Scientist: The target is Putative Immunity protein 63 from Marinoscillum.

Target sequence: MTIEEVQNEMRRMAQLIGAKSDQLPTVCRLQGGGRPNINISDDGLLSYEAYERGLQVFCYTFTDLEELMYHTFQHVVPAMASAHAMEMDPSGQDFHKHFLIKKIELMSRIKPEWGQRVEDEYNQAPY

Starting binder: MSFKEIFEKSKEELSKAKDIEELEKLIEEAKEKFGDKNFEVAIEIVAPASPKLAKLMRKALEK

Predicted starting complex, target first:
């Protein structure tokens, strides 16, 4: 798995939902400052990571590009879904419902099964 | 108060926190104002730009 392969797939998916490049993680170009970075190890292990002031804030690892992309877009979509929810329910009483509906719709544009996965995960949440 | 109003006011208050104890107190207050479901949404919005803050907010939610 090469840097270019990951970037091309991520850009293709981003285009389907209208996400801009500054809303995406970097790929093998760790910048710090909390900006998420996708790393590819020499043995092909994929990670979604962030560092702040030289300290690791999080690191999630994947062996499969599809799982990495699902996780990536679960981090991208919230800003877009929140903008929609603010327009649909300015009072905010049902904000989370509008947010969820839009998040499912955006993820479904990338892959229909990802929209279903988001809904299933919401229904399984303990909160 | 609207989600946007709570979010913007909480962001301003958090920027003025002097130490970690005050920051955690303000996060708990924000959680109460949002309600649990909207607070989870706020975490999702914050996480890409401020992963440390998101981590602290998740800690408050797990209580």
């Amino acid at each position: 798995m090469t840097i270019e392969e990951v970037q091309n797939e991520m850009r293709r998916m981003a285009q389907l939902i209208g996400a801009k490049s500054d809303q995406l993680p970097t790929v093998c170009r760790l910048q710090g400052g909390g900006r998420p970075n996708i790393n590819i190890s020499d043995d092909g292990l994929l990670s979604y990571e962030a560092y702040e002031r030289g300290l690791q804030v999080f690191c999630y690892t994947f062996t499969d590009l599809e799982e990495l992309m699902y996780h990536t877009f679960q981090h991208v979509v919230p800003a877009m879904a929140s903008a929609h929810a603010m327009e649909m329910d300015p009072s905010g009483q049902d904000f989370h419902k509008h947010f969820l509906i839009k998040k499912i719709e955006l993820m479904s544009r990338i892959k229909p099964e990802w929209g279903q996965r988001v809904e299933d995960e919401y229904n399984q949440a303990p909160y | 108060m609207s989600f946007k109003e709570i979010f913007e006011k909480s962001k301003e208050e958090l920027s003025k926190a002097k130490d970690i104890e005050e920051l955690e107190k303000l996060i708990e207050e924000a959680k109460e104002k949002f309600g649990d479901k909207n607070f989870e949404v706020a975490i999702e919005i914050v996480a890409p730009a401020s992963p440390k803050l998101a981590k602290l907010m998740r800690k408050a939610l797990e209580k």

All structures and binding effects here are computed, not measured.

The first step is Phe3 to Ser, where the binder's first helix rests against target Met86 and Phe95. Is that favourable?

Colleague: No, it is predicted to be highly unfavourable, and no reliable complex emerges. Serine is probably too small and polar to cover that hydrophobic patch.

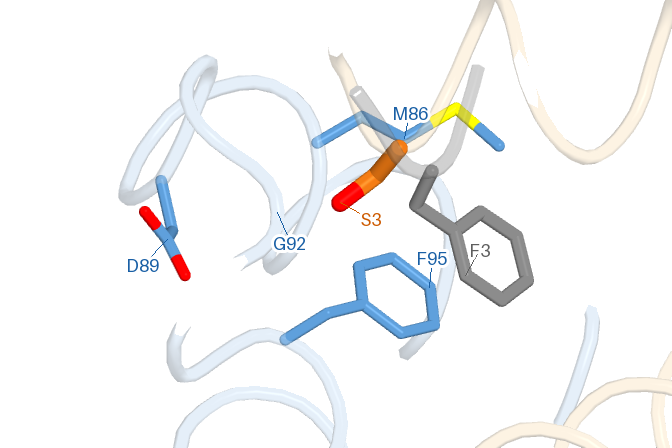
Phe3 to Ser near target Met86 and Phe95, with the old side chain gray, the new one orange and target residues blue. Each close-up shows one of several predicted models, with close polar atoms joined by dashes; only those that persist from model to model count as bonds in the text.

Scientist: Ile45, in the binder's third helix, contacts target Ser82. With Ile45 to Thr, would the complex be more or less stable?

Colleague: More stable, as modelled, so this becomes the incumbent. Threonine keeps the contact and adds a hydrogen bond to Ser82, suggesting that this spot suits a hydroxyl. Binder Phe3 also gains a backbone hydrogen bond with target Pro90, and binder Phe7 reaches target Met86.

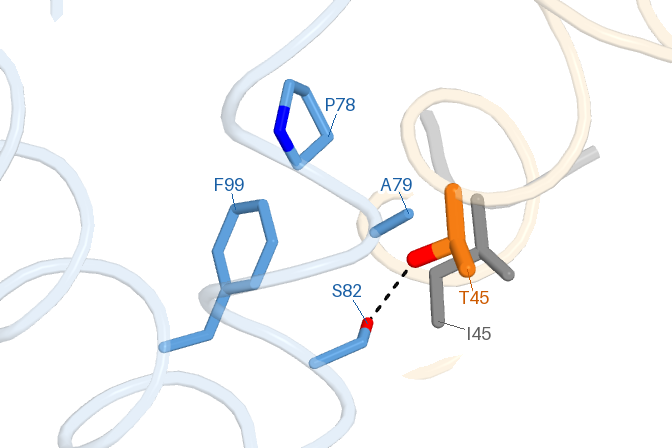
Ile45 to Thr near target Ser82 and Phe99.

Scientist: Binder Val41 sits against target Phe95, His96 and Phe99. How would you rate Val41 to Ile for affinity?

Colleague: Null, by prediction, so valine stays. Isoleucine meets the same rings, and its extra carbon apparently adds nothing useful.

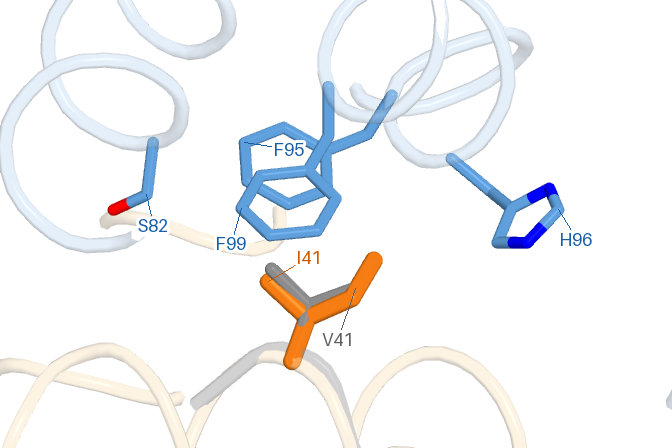
Val41 to Ile near target Phe95, His96 and Phe99.

Scientist: Does Phe7 to Ser, at the first helix's contact with target Met86, do anything to binding?

Colleague: Yes, predicted binding weakens sharply, leaving no dependable pose. The ring may both cover the methionine and support the binder's fold, jobs serine does poorly.

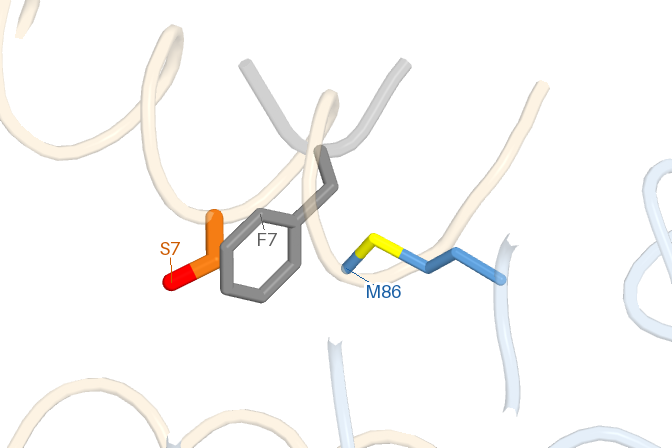
Phe7 to Ser, overlaid on the earlier design's pose, near target Met86.

Scientist: Binder Glu44 lies against target Pro78 and Phe99 and forms a salt bridge with target Lys103. Is the binder improved by Glu44 to Asp?

Colleague: It appears not; the prediction is far worse, and the placement becomes uncertain. Aspartate keeps the charge but is one carbon shorter, so reach probably matters.

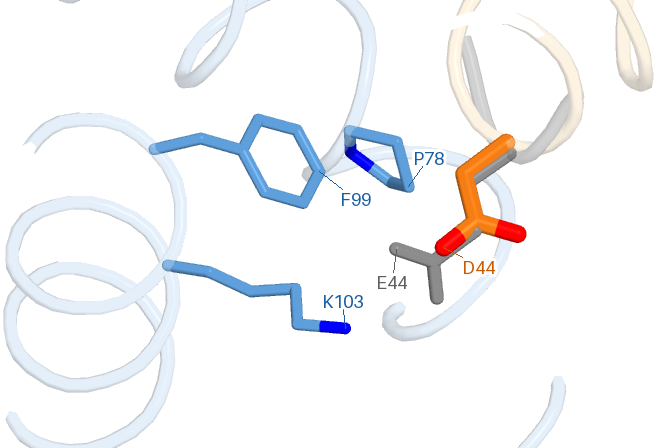
Glu44 to Asp near target Pro78, Phe99 and Lys103.

Scientist: Lys55, in the binder's fourth helix, touches target Val57 and hydrogen-bonds to its backbone. Is Lys55 to Tyr favourable?

Colleague: No, it is computed to be very unfavourable, with no convincing bound arrangement. A rigid ring presumably cannot reach that backbone as flexible lysine does.

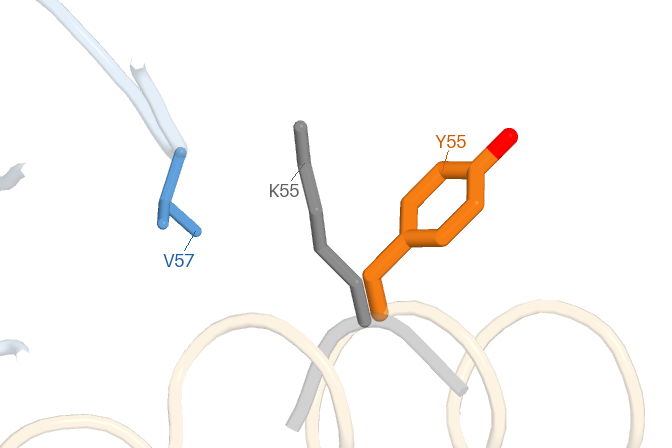
Lys55 to Tyr near target Val57.

Scientist: Binder Ser2, in the opening loop, grazes target Pro90. Would Ser2 to Pro make the complex more or less stable?

Colleague: About equally stable in the model, so serine remains. Proline makes the same glancing contact, probably too peripheral to matter.

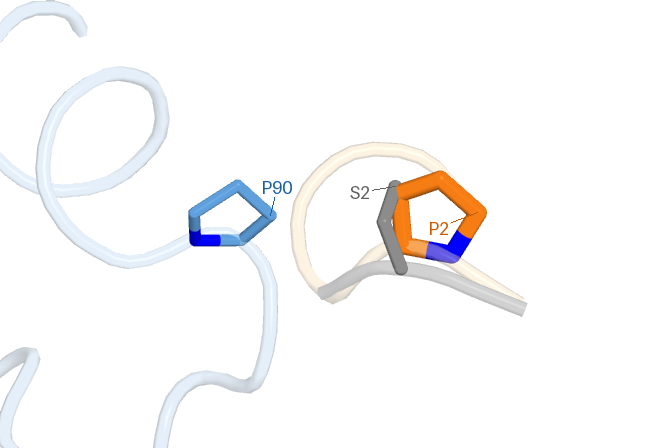
Ser2 to Pro near target Pro90.

Scientist: Glu40, in the binder's third helix, has no consistent target contact in the incumbent. How does Glu40 to Lys rate?

Colleague: Strongly positive for predicted affinity, making it the new incumbent. Lysine lies against target Tyr127, which also gains a contact with binder Val41 and a hydrogen bond with binder Glu44. Tyr127 ends the modelled chain, so a positive side chain may suit both its ring and its terminal carboxylate.

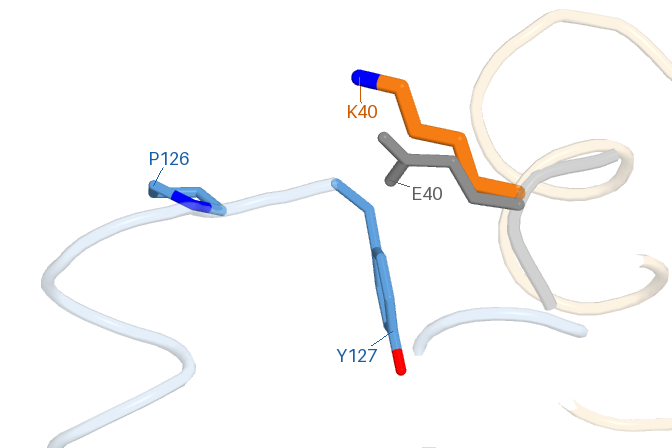
Glu40 to Lys near target Pro126 and Tyr127.

Scientist: Next come Val41 to Ile and Leu61 to Tyr together. The valine touches target Phe95, His96, Phe99 and Tyr127, while the leucine has no lasting target contact. Do they affect binding?

Colleague: Yes, they are predicted to weaken it greatly. Isoleucine keeps those neighbours and tyrosine finds no steady partner, while binder Asn38 loses its hydrogen bonds to target His96. Isoleucine's earlier neutrality casts suspicion on the tyrosine, but this step cannot separate them.

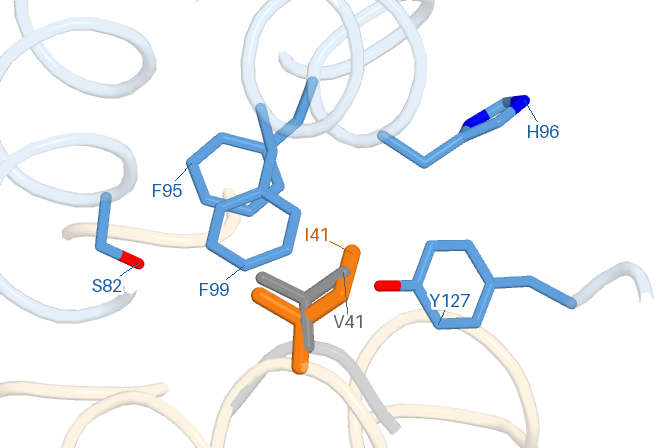
Val41 to Ile near target Phe95, His96, Phe99 and Tyr127.

Scientist: Ala49, in the binder's third helix, makes no regular contact with the target. Is Ala49 to Ser an improvement?

Colleague: It appears not; the prediction hardly changes, and alanine stays. Serine only brushes target Gly33, apparently without a partner for its hydroxyl.

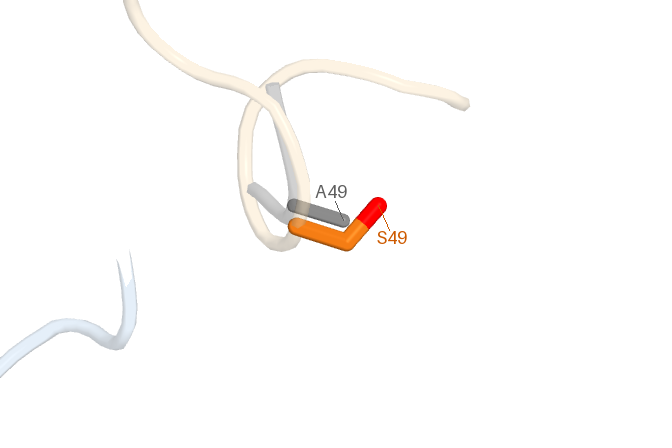
Ala49 to Ser, with no target residue close enough to draw.

Scientist: Lys11, in the binder's first helix, also lacks a steady target contact. Is Lys11 to Leu favourable?

Colleague: No, the prediction is unfavourable. Leucine finds no target partner either, so the effect is probably indirect. Binder Lys4 gains a salt bridge with target Glu87, but binder Phe3 slips off target Met86, and binder Thr45 packs less closely with target Ser82.

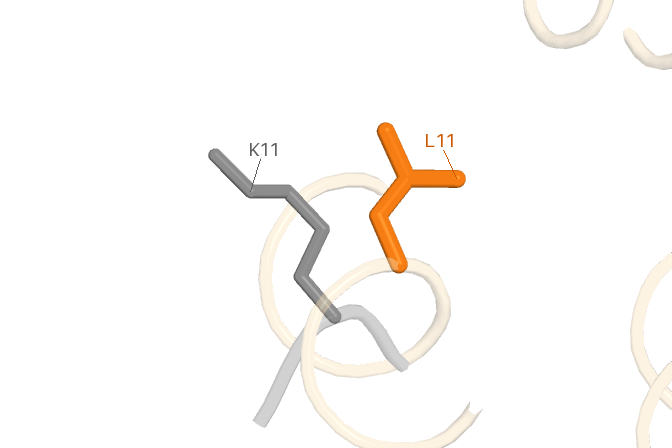
Lys11 to Leu, with no target residue near enough to show.

Scientist: Now Val41 to Ile is paired with Lys52 to Arg. The valine sits among the same target rings, and the lysine, in the fourth helix, touches target Glu52 and Val57. Is the complex more or less stable?

Colleague: About equally stable, as computed, so neither is kept. Isoleucine retains its contacts. The arginine residue hydrogen-bonds through backbone to target Glu52 but brings its positive charge near target Arg53, and those effects may cancel.

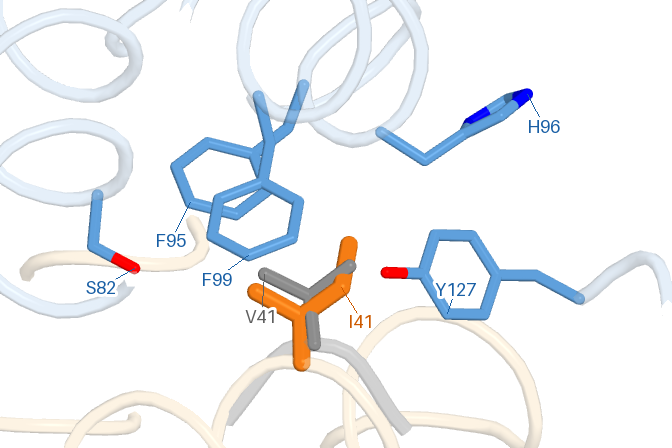
Val41 to Ile beside target Ser82, Phe95, His96, Phe99 and Tyr127.

Scientist: Glu8, in the binder's first helix, has no persistent target contact. How would you rate Glu8 to Ile?

Colleague: Negative, going by the prediction. Isoleucine does not engage the target either, and binder Phe3 again leaves target Met86. The contacts offer no direct cause, though a branched, greasy residue may suit this helix less well.

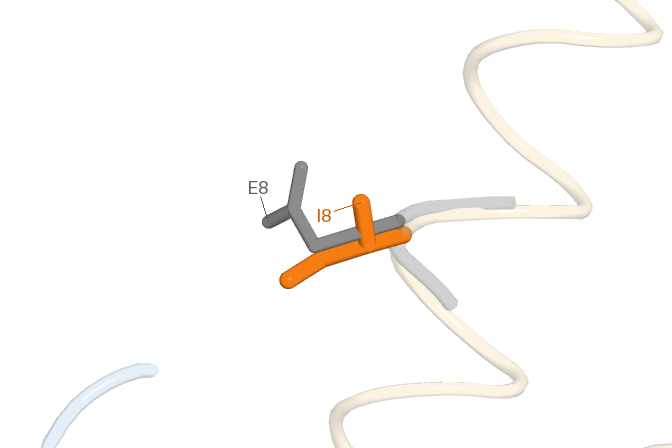
Glu8 to Ile, with no target residue within drawing range.

Scientist: Binder Lys4 leans on target Met86. Does Lys4 to Ala do anything?

Colleague: Yes, modelled binding becomes much weaker. Alanine still touches Met86, but binder Phe3 no longer does. Lysine's long hydrocarbon stem may help enclose the methionine.

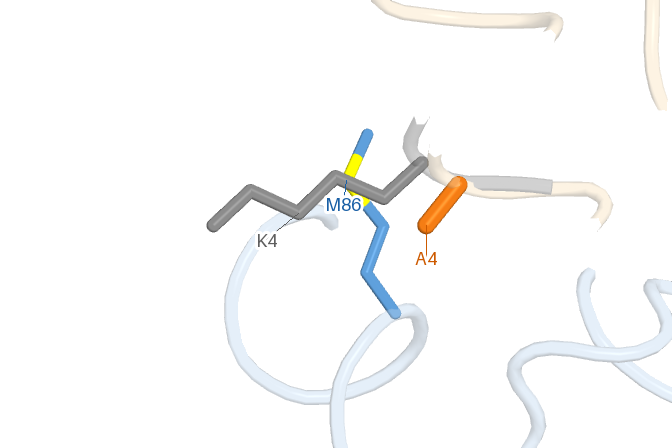
Lys4 to Ala near target Met86.

Scientist: Lys37, in the binder's third helix, lies against target His96 and Tyr127. Is the design improved by Lys37 to Tyr?

Colleague: It appears not; the prediction worsens severely and gives no trustworthy pose. Tyrosine may crowd those rings, and it removes a positive charge near the target's chain end.

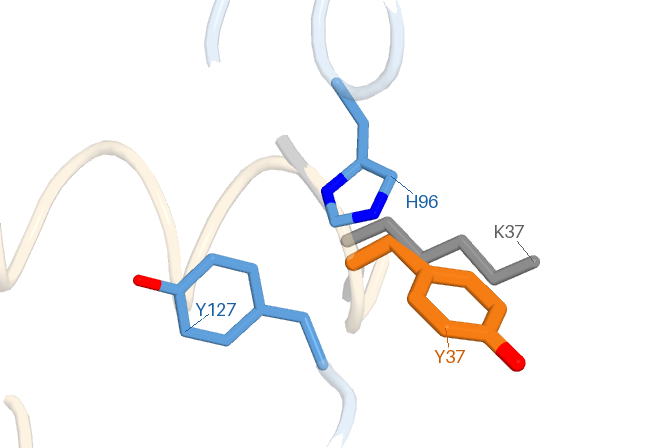
Lys37 to Tyr near target His96 and Tyr127.

Scientist: Lys55 to Tyr returns, now in the incumbent carrying Lys40, where the old lysine still hydrogen-bonds to the backbone of target Val57. Is it favourable here?

Colleague: No, it is again predicted to be far worse. Tyrosine holds no steady target contact, and binder Phe7 leaves target Met86. Both results suggest that lysine's backbone bond helps secure the binder.

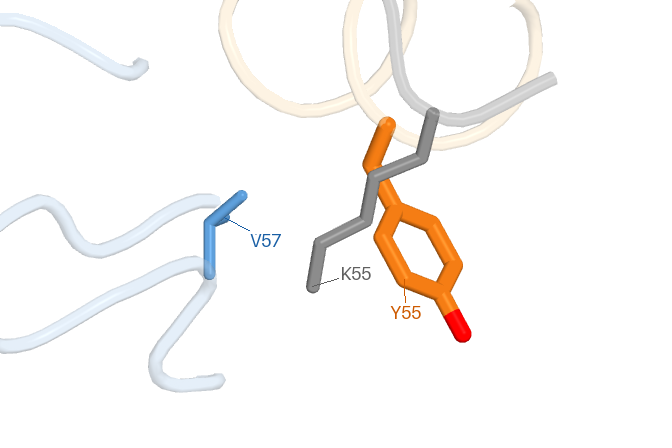
Lys55 to Tyr beside target Val57.

Scientist: Binder Lys40 rests on target Tyr127. Would Lys40 to Arg leave the complex more or less stable?

Colleague: Less stable, in the model. Arginine keeps both the charge and the Tyr127 contact, so the contacts don't explain it. Lysine's smaller tip may simply fit better.

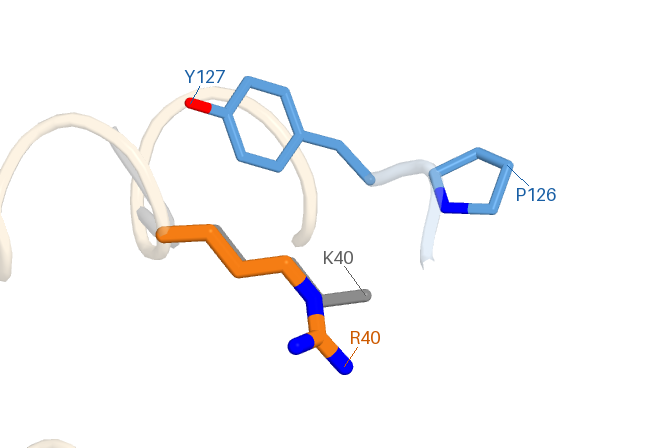
Lys40 to Arg near target Pro126 and Tyr127.

Scientist: How do Pro48 to Gly and Lys52 to Arg rate together? The proline, in the binder's third helix, contacts target His75, and the lysine touches target Glu52 and Val57.

Colleague: Positive for predicted affinity, and both substitutions are kept. Glycine lightly touches target Gly34, Pro36 and His75, while arginine lies against target Glu52 and Arg53 despite the latter's like charge. Binder Asn38 loses its hydrogen bonds to target His96. Removing proline may let the helix settle differently, but neither substitution appears alone, so the credit stays with the pair.

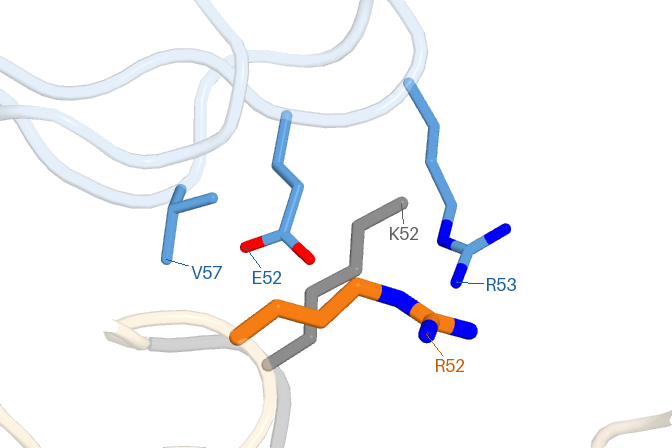
Lys52 to Arg near target Glu52, Arg53 and Val57.

Scientist: Which design is best overall?

Colleague: That last one, carrying Glu40 to Lys, Ile45 to Thr, Pro48 to Gly and Lys52 to Arg. It is predicted to bind far better than the start, with a confidently modelled interface.

Final binder: MSFKEIFEKSKEELSKAKDIEELEKLIEEAKEKFGDKNFKVAIETVAGASPRLAKLMRKALEK

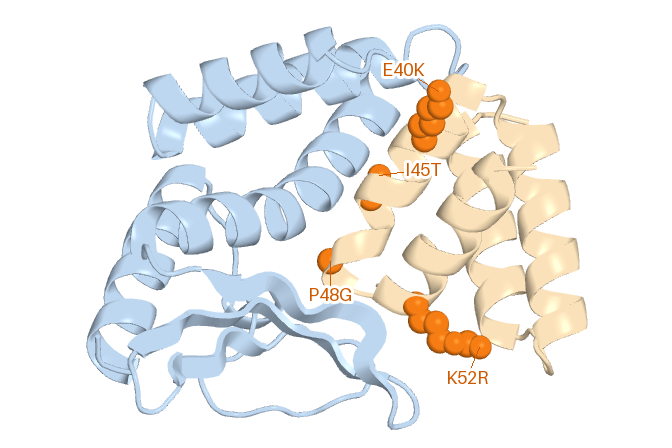
The final complex, with the target pale blue, the binder pale orange and side chains that differ from the start as orange spheres.

Scientist: What does this target want from a binder?

Colleague: The predictions favour hydrophobic cover around target Met86 and Phe95, supplied by binder Phe3, Phe7 and the stem of Lys4. On the third helix, they favour valine or isoleucine at 41 against the target's rings, full-length glutamate at 44 reaching target Lys103, and threonine at 45 bonding to target Ser82. Lysines at binder positions 37 and 40 suit target Tyr127. Further along, binder Pro51 rests on target Val57 and Phe58, position 55 prefers lysine to tyrosine, and Gly48 with Arg52 is favoured as a pair.

They disfavour shrinking the first helix's contact residues, shortening Glu44, putting tyrosine at 37 or 55, and using glutamate or arginine at 40. They also disfavour the hydrophobic replacements at binder positions 8 and 11, even though neither holds a steady contact with the target.